User: The target is the small ribosomal subunit protein bS6 from Synergistota. The site is a strand surface where oily and aromatic side chains sit among lysines, arginines and acids. A nanobody must cover the oily part without burying a charge that has no partner. Here are the sequences, each numbered straight along its chain.
Target: MRPYEMLVLMSAELEDHKEEIEKIEEVLTGLEGEIVKTDAWGRKRLAYPIDKKTEGFYALFTFKLSPDQLGELNRVLGLRPNVYRQMVIRLDEK
Starting nanobody: EVQLVESGGGLVQPGGSLRLSCAASGRLSGIKATAWFRQAPGQEREFVAGIVWLYGIRLYADSVRGRFTNSRDNSKNTLYLQMNSLRAEDTAVYYCAAFRFLSDIQSGGRGDYIYWGQGTLVTVSS

Folding the sequences together gives this model.
């Protein structure tokens, strides 16, 4: 397993961003990932509109996952209607 | 490597304004974010404001929100910190930092993956 961080941009229009965060954590653990930390960064104005929205909600997930599971992680998160973008960074790369 | 050079510090009265600049150069391809930190004498270095480069996300410490504005000029690889309504407690050496990992932005992380400038002194005094 390798250490990663993932920044997720989700809809600012959710009533309960904690619920969406928990669902993303369930995706990670369902792929046999280990969650180290989750940081809700909160609502932020977007630098440019996405689907005419000018705000988004950001959360940063720090986790360990097998590299073989990254494709499935990205695929499953891409199916979630409230997840607009994700960016995964491998923490042990220079 | 990556070099960061701060400028714009100085002496200012309470309620005044200053604009700090940070020129970034070198191998920037692995850099994901930049931030301003500050350190007052006898205190730990603390996060002030940050920018995640890919999405242009701006982050601020609660103590400066509404008074400070950070920005990035992508064409010049230059970061700015506009500081308004300055207070005595804003007195510190201000550092620019560049980050390979987003989790390090607000904490200042481990030095092995963070590039720091030499700092610029801001003194707020009547």
């Amino acid at each position: 397993m390798r250490p990663y961080e993932m920044l997720v941009l989700m809809s600012a229009e959710l009533e309960d961003h904690k619920e969406e965060i928990e669902k993303i954590e369930e995706v990670l653990t369902g792929l046999e990932g280990e969650i180290v930390k989750t940081d809700a960064w909160g609502r932020k104005r977007l630098a440019y509109p996405i689907d005419k929205k000018t705000e988004g909600f950001y959360a940063l997930f720090t986790f360990k996952l097998s590299p073989d599971q990254l494709g499935e992680l990205n695929r499953v998160l891409g199916l979630r209607p409230n997840v607009y973008r994700q960016m995964v960074i491998r923490l042990d790369e220079k | 490597e990556v070099q960061l050079v701060e400028s714009g510090g100085g002496l200012v009265q309470p309620g005044g304004s200053l604009r700090l600049s940070c020129a970034a150069s070198g191998r920037l391809s692995g850099i994901k974010a930049t931030a301003w930190f500050r350190q007052a004498p006898g205190q730990e270095r603390e996060f002030v404001a940050g920018i995640v480069w890919l999405y242009g996300i701006r982050l601020y410490a609660d103590s400066v929100r509404g008074r400070f504005t950070n920005s990035r000029d992508n064409s010049k690889n230059t970061l700015y910190l506009q500081m308004n309504s300055l207070r005595a407690e804003d007195t510190a050496v201000y550092y620019c930092a560049a980050f390979r990992f987003l989790s390090d932005i607000q904490s200042g992380g481990r030095g092995d993956y963070i590039y720091w400038g030499q700092g610029t002194l801001v003194t707020v005094s009547s």
How does the starting design handle this?

Expert: With two loops. In CDR2, binder Leu54, Tyr55, Ile57 and Leu59 cover target Met87, Leu7, Tyr58 and Trp41. In CDR3, binder Leu102 sits over Leu7, Trp41, Leu60 and Ile89, while the backbones of Leu102 and Ser103 hydrogen-bond to Glu5. Structures and binding changes alike come from computation, a model judging predicted interfaces, and nothing here is measured. Each design is compared with the incumbent, and a design that loses is dropped whole.

User: Take V52A and L54I in CDR2 with F101A in CDR3. Is this variant a weaker or stronger partner for the target?

Expert: Stronger, it appears, by a clear predicted margin, so all three mutations are carried forward. Ala52 still touches target Trp41 and Ile54 still covers Met87. Phe101 had rested on Ile89 and Leu91, and Ala101 makes only slight contact there. Binder Ile57 gains Trp41, which may help offset that, but the contacts don't show which mutation matters.

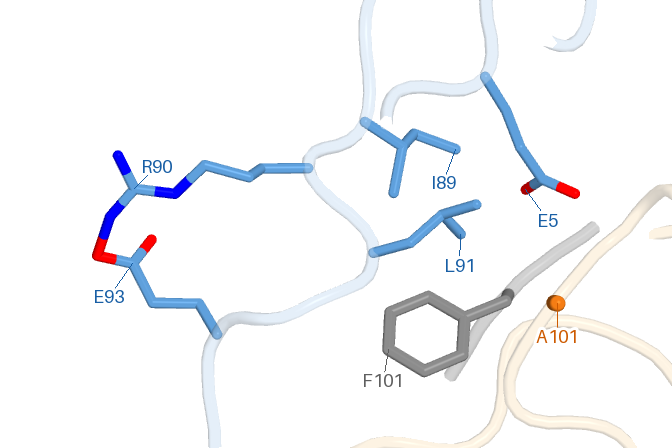
F101A near target Ile89 and Leu91, with the old side chain in gray, the new one in orange and the target's residues in blue. In every panel, a dashed line is a polar contact in that particular model; the text counts only contacts that most of the models share.

User: Next, I54V, Y55D and I57M, all in CDR2. Are they tolerated without loss of affinity?

Expert: No, much affinity is lost in the prediction, and the incumbent stays. Tyr55 covers target Leu7; Asp55 leaves it for Met87. Met57 keeps Tyr58 but gives up Trp41 and Lys44, and Ala52 loses Trp41 too. Val54 keeps Met87 and adds Ile89. A likely reason is that a charged aspartate suits this oily surface poorly.

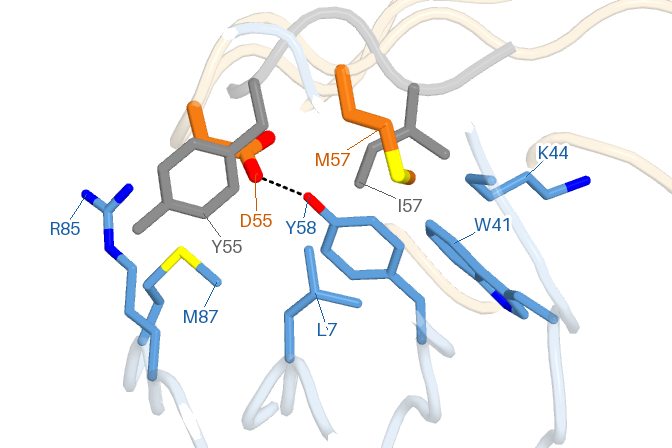
I57M and Y55D beside target Leu7, Trp41, Lys44, Tyr58 and Met87.

User: Is binding preserved, improved or reduced following Y55F and L59R in CDR2 with L102P in CDR3?

Expert: Reduced, and heavily, according to the model, which finds no reliable pose for the variant. At stake are Tyr55 on target Leu7, Leu59 on Trp41, and Leu102 with its oily contacts and backbone hydrogen bond to Glu5. Proline has no backbone N–H to offer, and arginine brings charge to Trp41; either could contribute.

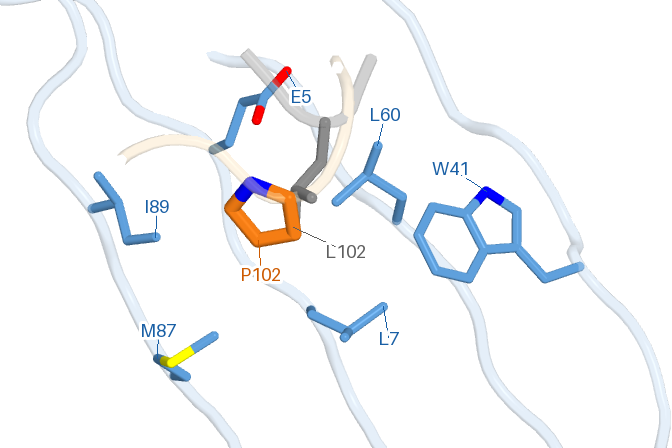
L102P among target Glu5, Leu7, Trp41, Leu60 and Ile89.

User: Staying in CDR3: L102F, S103D and Y113F. Gain, loss or no change?

Expert: Loss, a large one as predicted, again without a trustworthy pose. In the incumbent, Ser103 bonds to target Glu5 through both side chain and backbone, and its backbone also reaches Lys37. Aspartate would put a negative charge near Glu5, a plausible source of repulsion. Tyr113 only grazes Leu91, so little contact is at risk there.

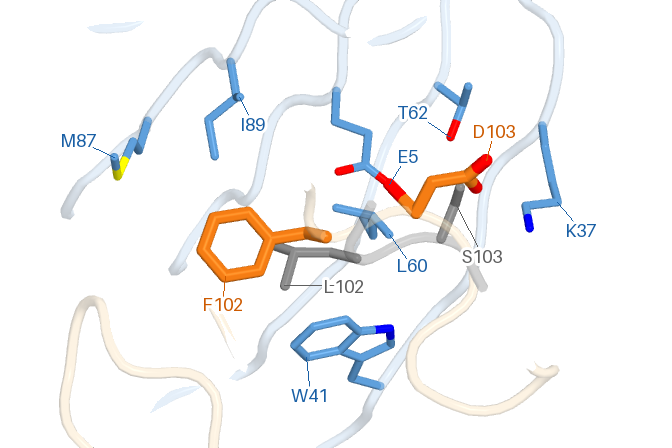
L102F and S103D near target Glu5, Lys37, Trp41, Leu60 and Ile89.

User: Now Y55E and I57T in CDR2, with I105V in CDR3. Is this a weaker or stronger partner?

Expert: Weaker, it appears, and by a wide predicted margin. Tyr55 lies on target Leu7, and Ile57 spans Trp41, Lys44 and Tyr58; neither replacement can be placed with confidence. Glutamate is charged and threonine more polar than isoleucine, so both probably fit the oily surface less well. Ile105 has just a light touch on Trp41.

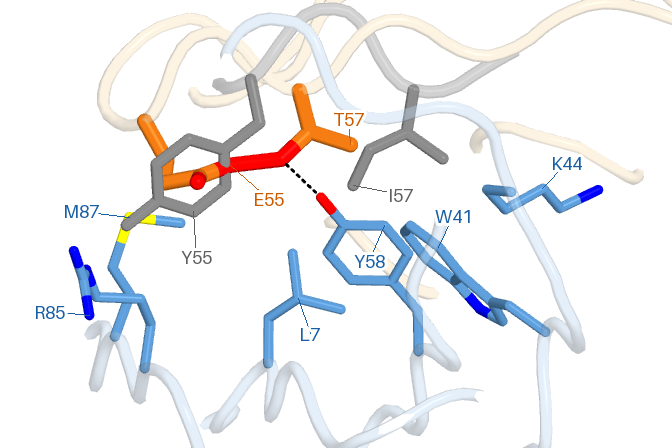
I57T and Y55E around target Leu7, Trp41, Lys44, Tyr58 and Met87.

User: Are L59D in CDR2 and L102R and I105L in CDR3 tolerated without loss of affinity?

Expert: No, the model expects a severe loss. Leu59 covers target Trp41, and Leu102 covers Leu7, Trp41, Leu60 and Ile89. Both become charged, which probably costs oily contact, though the model settles on no clear arrangement for the new side chains.

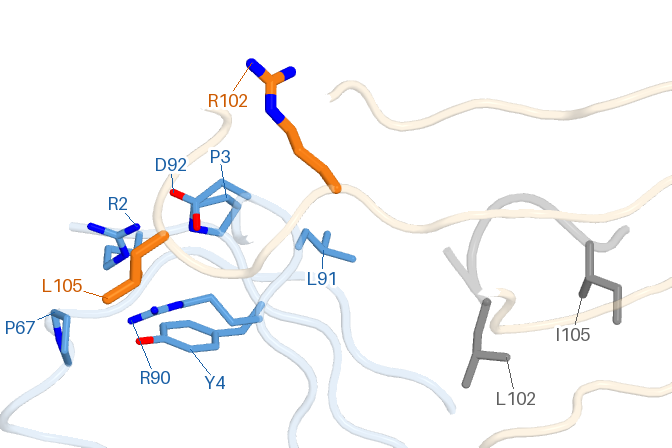
L102R and I105L laid onto the earlier design's pose, near target Tyr4, Arg90, Leu91 and Asp92.

User: Try Y55F and L59T in CDR2 with S103A in CDR3. Is binding preserved, improved or reduced?

Expert: Reduced, plainly but not drastically, in the prediction. Phe55 keeps target Leu7 and adds Tyr58 and Arg85. Thr59 trades Trp41 for Lys44. Ala103 keeps its backbone bond to Glu5 but loses the side-chain bond there and the backbone bond to Lys37. Those lost polar contacts may outweigh the gains, which include Ile54 on Ile89 and Gln106 on Trp41.

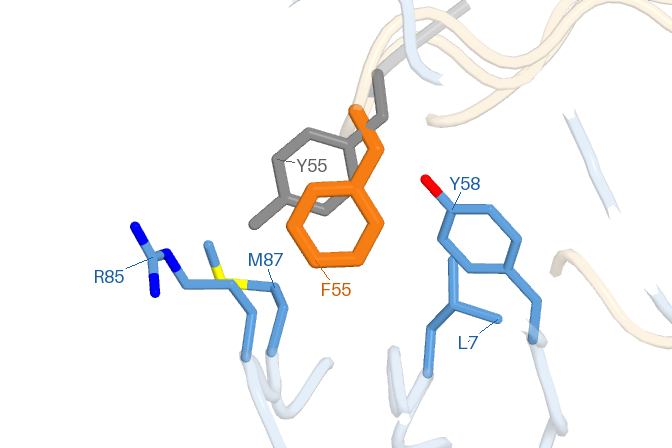
Y55F beside target Leu7, Tyr58, Arg85 and Met87.

User: What about L59Y in CDR2 with L102F and S103N in CDR3: gain, loss or no change?

Expert: Loss, and a big one on the model's reckoning, with the new contacts unresolved. The mutations fall on Leu59 over target Trp41, Leu102 in its oily patch, and Ser103 with its bonds to Glu5 and Lys37. All three new side chains are larger, so crowding is a reasonable suspicion.

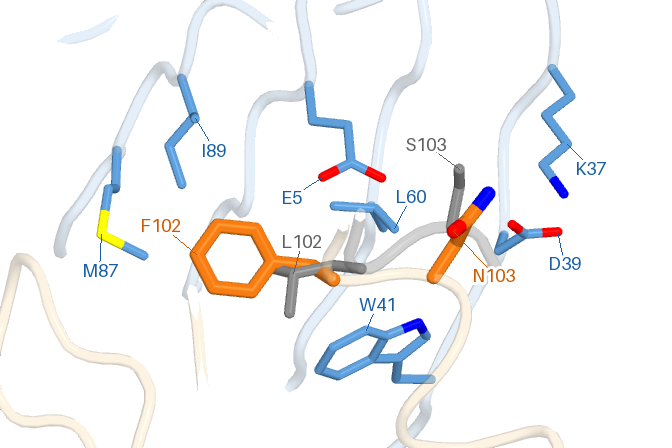
L102F and S103N near target Glu5, Lys37, Trp41, Leu60 and Ile89.

User: Is the variant with A52G in CDR2 and A101P and L102V in CDR3 weaker or stronger?

Expert: Much weaker, it appears from the computed ranking. Ala52 rests on target Trp41, Ala101 brushes Glu5 and Leu91, and Leu102 holds the oily patch. Valine stays oily but is smaller than leucine, so it may fill that patch less well. Proline could also disturb the loop, and no dependable pose separates the two.

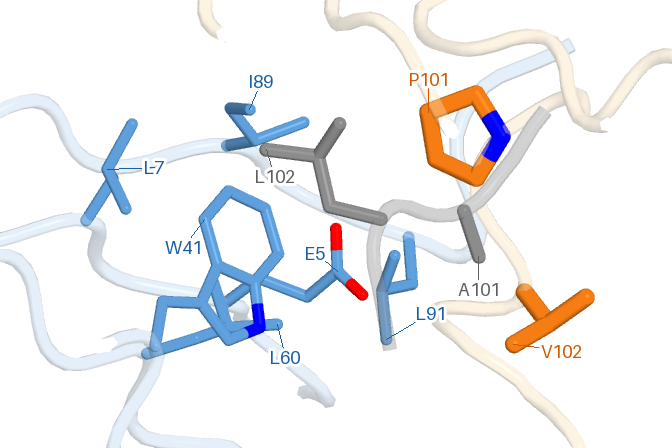
L102V and A101P laid onto the earlier design's pose, near target Glu5, Leu7, Trp41, Leu60 and Ile89.

User: Are Y55G and I57V in CDR2, plus Q106G in CDR3, tolerated?

Expert: No, affinity is predicted to fall sharply. Glycine removes the whole side chain that covers target Leu7, and valine is a smaller stand-in for the isoleucine on Trp41, Lys44 and Tyr58. Lost oily surface is the likeliest reason. Gln106 only skims Trp41, and the model offers no firm pose.

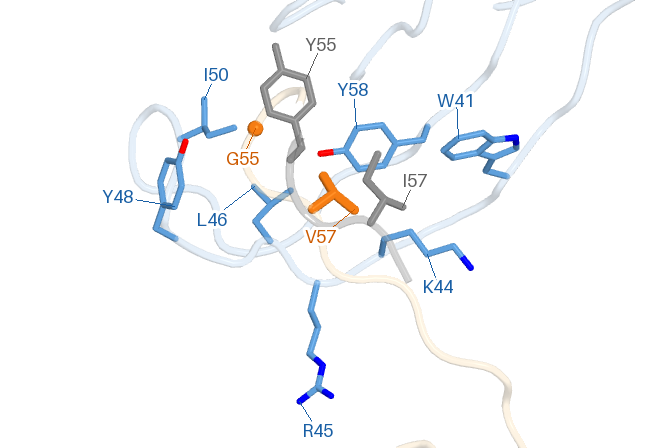
I57V and Y55G around target Trp41, Lys44 and Tyr58.

User: Is binding preserved, improved or reduced following Y55V in CDR2 with S103M and Q106W in CDR3?

Expert: Reduced, by a large predicted step. Val55 is smaller than the tyrosine over target Leu7. Met103 has no hydroxyl to replace serine's side-chain bond to Glu5, which may be part of the cost. Trp106 puts a bulky ring near Trp41, but its placement is uncertain.

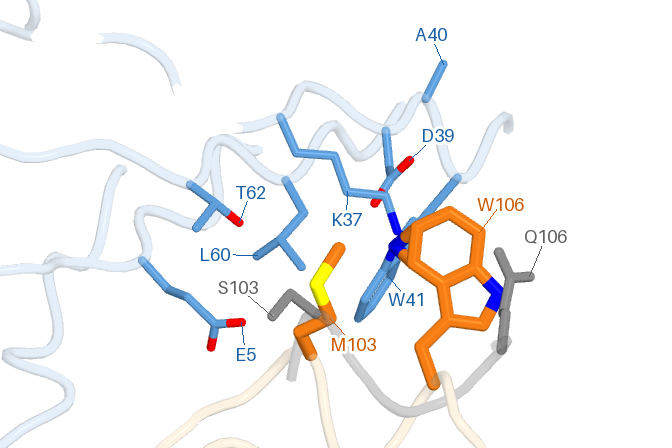
S103M and Q106W near target Glu5, Lys37, Asp39 and Trp41.

User: These look gentler: I57F in CDR2, L102I and Y113F in CDR3. Gain, loss or no change?

Expert: Loss, again large in the model's view. Every replacement is oily, yet no confident pose emerges. Isoleucine matches leucine in size but branches differently, so shape may matter at Leu102, which meets target Leu7, Trp41, Leu60 and Ile89. Phe57 is bulkier than the isoleucine it replaces, and could equally be at fault.

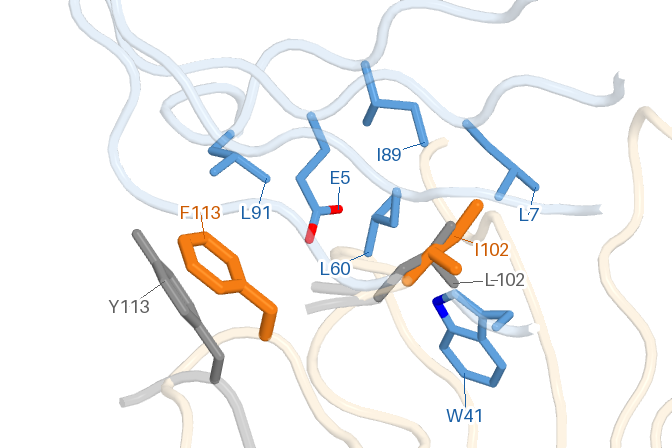
L102I and Y113F near target Glu5, Leu7, Trp41, Leu60, Ile89 and Leu91.

User: And A52S in CDR2 with S103N and I105Y in CDR3: a weaker or stronger partner?

Expert: Weaker, it appears, and far weaker by prediction. Ala52 and Ile105 both meet target Trp41, the latter lightly, and Ser103 bonds to Glu5 and Lys37. Asparagine is polar like serine but larger, so polarity alone may not be enough there. The pose is too unsure to say more.

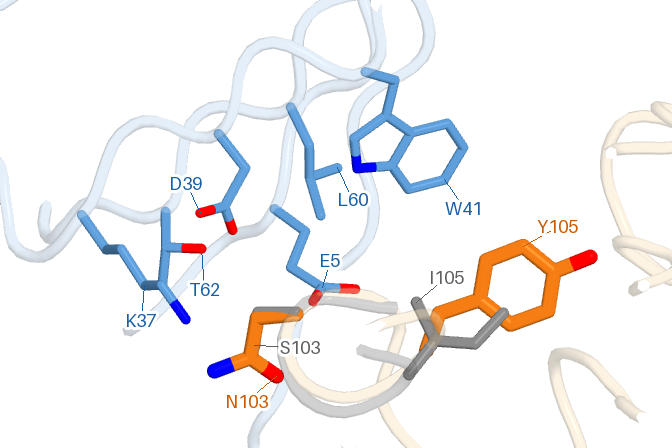
S103N and I105Y near target Glu5, Lys37, Trp41 and Leu60.

User: Consider K32R in CDR1, R58T in CDR2 and I114D in CDR3. Are they tolerated without loss of affinity?

Expert: Yes, and affinity even improves clearly in the prediction, so all three join the incumbent. Arg32 rests on target Ile89, which Lys32 hardly reached. Thr58 makes a backbone hydrogen bond to Lys44, where Arg58 had brought a like charge; easing that repulsion may help. Residue 114 has no steady target contact before or after. Tyr55 adds Met87, while Leu102 gives up Ile89.

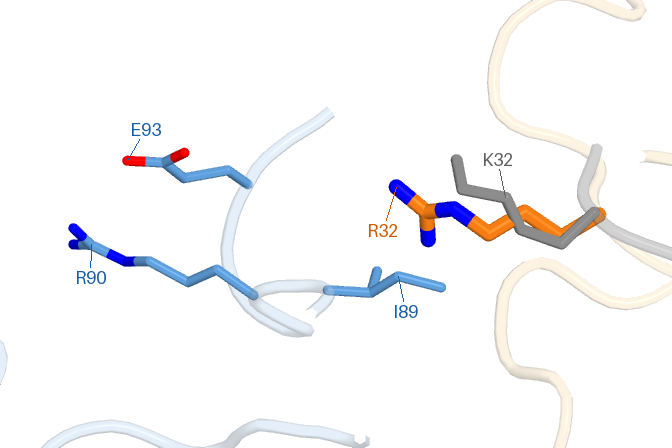
K32R beside target Ile89, Arg90 and Glu93.

User: From that new incumbent, is binding preserved, improved or reduced by Y55W and L59D in CDR2 with R100K in CDR3?

Expert: Reduced, and strongly, in the model. Trp55 touches more of the target, adding Leu9, Tyr58, Arg85 and Gln86, and Asp59 forms a salt bridge with Lys44. But Asp59 leaves Trp41, and Lys100 loses arginine's side-chain bond to the backbone of Glu93 and its packing on Lys94. Backbone bonds from Thr58 to Lys44 and Ser103 to Lys37 vanish too. These losses probably outweigh the added contact.

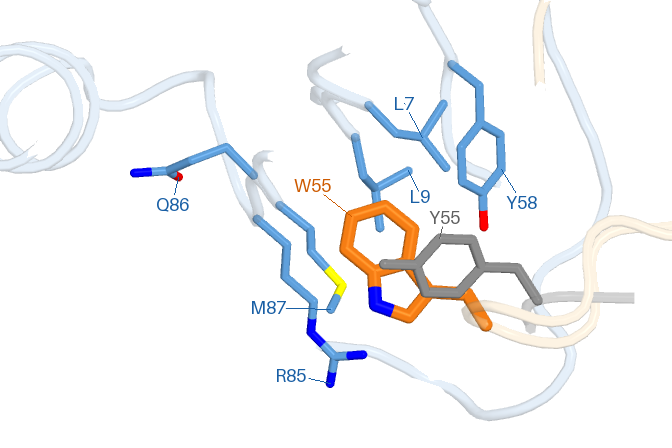
Y55W among target Leu7, Leu9, Tyr58, Arg85, Gln86 and Met87.

User: Y55F in CDR2 with S103G and Q106P in CDR3: gain, loss or no change?

Expert: Loss, and a large one as computed. Phe55 still covers target Leu7 and Met87, and Gly103 keeps its backbone bonds to Glu5 and Lys37. What goes is serine's side-chain bond to Glu5 and a faint touch of Gln106 on Trp41. Those contacts hardly explain so large a drop; a disturbed loop is possible, since glycine is flexible and proline rigid.

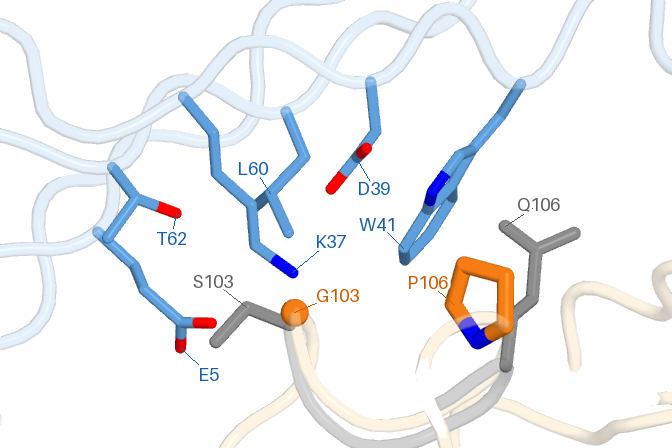
S103G and Q106P near target Glu5, Lys37, Asp39 and Trp41.

User: Is the variant with Y55L in CDR2 and R100K and L102R in CDR3 weaker or stronger?

Expert: Far weaker, it appears from the prediction, with no settled pose. Leu55 is oily but lacks the aromatic ring that covers target Leu7 and Met87. Arg102 would bring charge to the patch of Trp41 and Leu60, a likely problem, and Arg100's bond to Glu93 is also at risk.

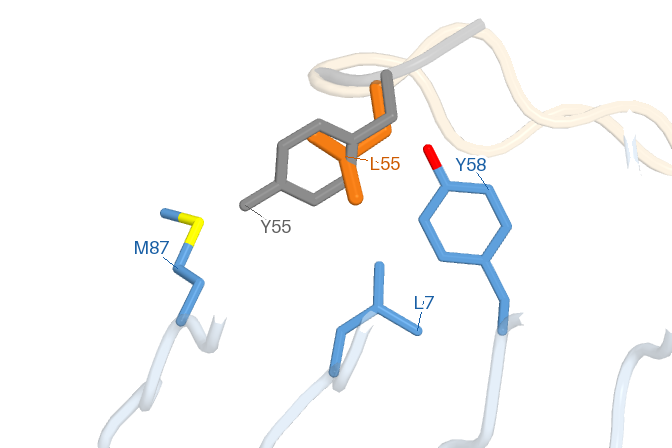
Y55L laid onto the earlier design's pose, beside target Leu7, Tyr58 and Met87.

User: Last, Y55L in CDR2 with L102N and S103N in CDR3. Are these tolerated?

Expert: No, a heavy loss of affinity is predicted, and the incumbent stands. Asn102 is polar where leucine covers target Trp41 and Leu60, which probably suits that patch badly. Leu55 and Asn103 change too, and without a clear pose the blame can't be divided.

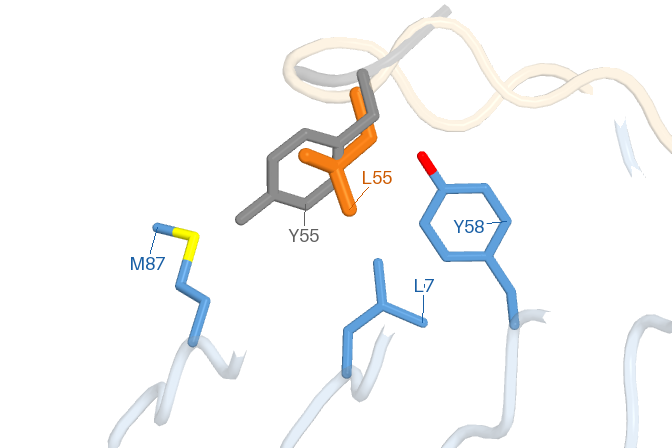
Y55L laid onto the earlier design's pose, with target Leu7, Tyr58 and Met87 drawn.

User: So which design ends up best?

Expert: The one carrying V52A, L54I, F101A, K32R, R58T and I114D. It is predicted to bind far better than the start, with moderate confidence in its interface.
Final nanobody: EVQLVESGGGLVQPGGSLRLSCAASGRLSGIRATAWFRQAPGQEREFVAGIAWIYGITLYADSVRGRFTNSRDNSKNTLYLQMNSLRAEDTAVYYCAAFRALSDIQSGGRGDYDYWGQGTLVTVSS

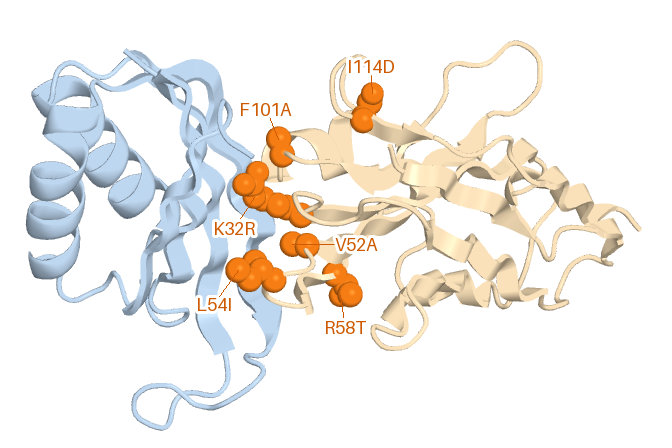
The whole final complex, with the target in pale blue, the binder in pale orange and the side chains that differ from the start as orange spheres.

User: What does this target want from a binder?

Expert: The predictions favor an oily core with polar bonds at its edges. In the binder, keep leucine at 102, over target Trp41 and Leu60: proline, phenylalanine, arginine, valine, isoleucine and asparagine all appear only in losing designs. Keep isoleucine at 57 and leucine at 59, against Trp41. Keep tyrosine at 55, over Leu7 and Met87; even phenylalanine and tryptophan there come with losses. Serine at 103 bonds to Glu5 with both backbone and side chain, and no replacement tried there accompanies a gain. Arginine at 100 reaches Glu93, and lysine appears only in losing designs.

Small or modest side chains serve at 52, 54 and 101, where alanine, isoleucine and alanine arrive together with a gain. Threonine at 58 avoids setting a positive charge against Lys44. Avoid charges over the oily patch, and don't count contacts alone, since Trp55 adds several in a design that loses. Mutations always come in threes here, so each of these lessons about a single position is a lean, not a proof.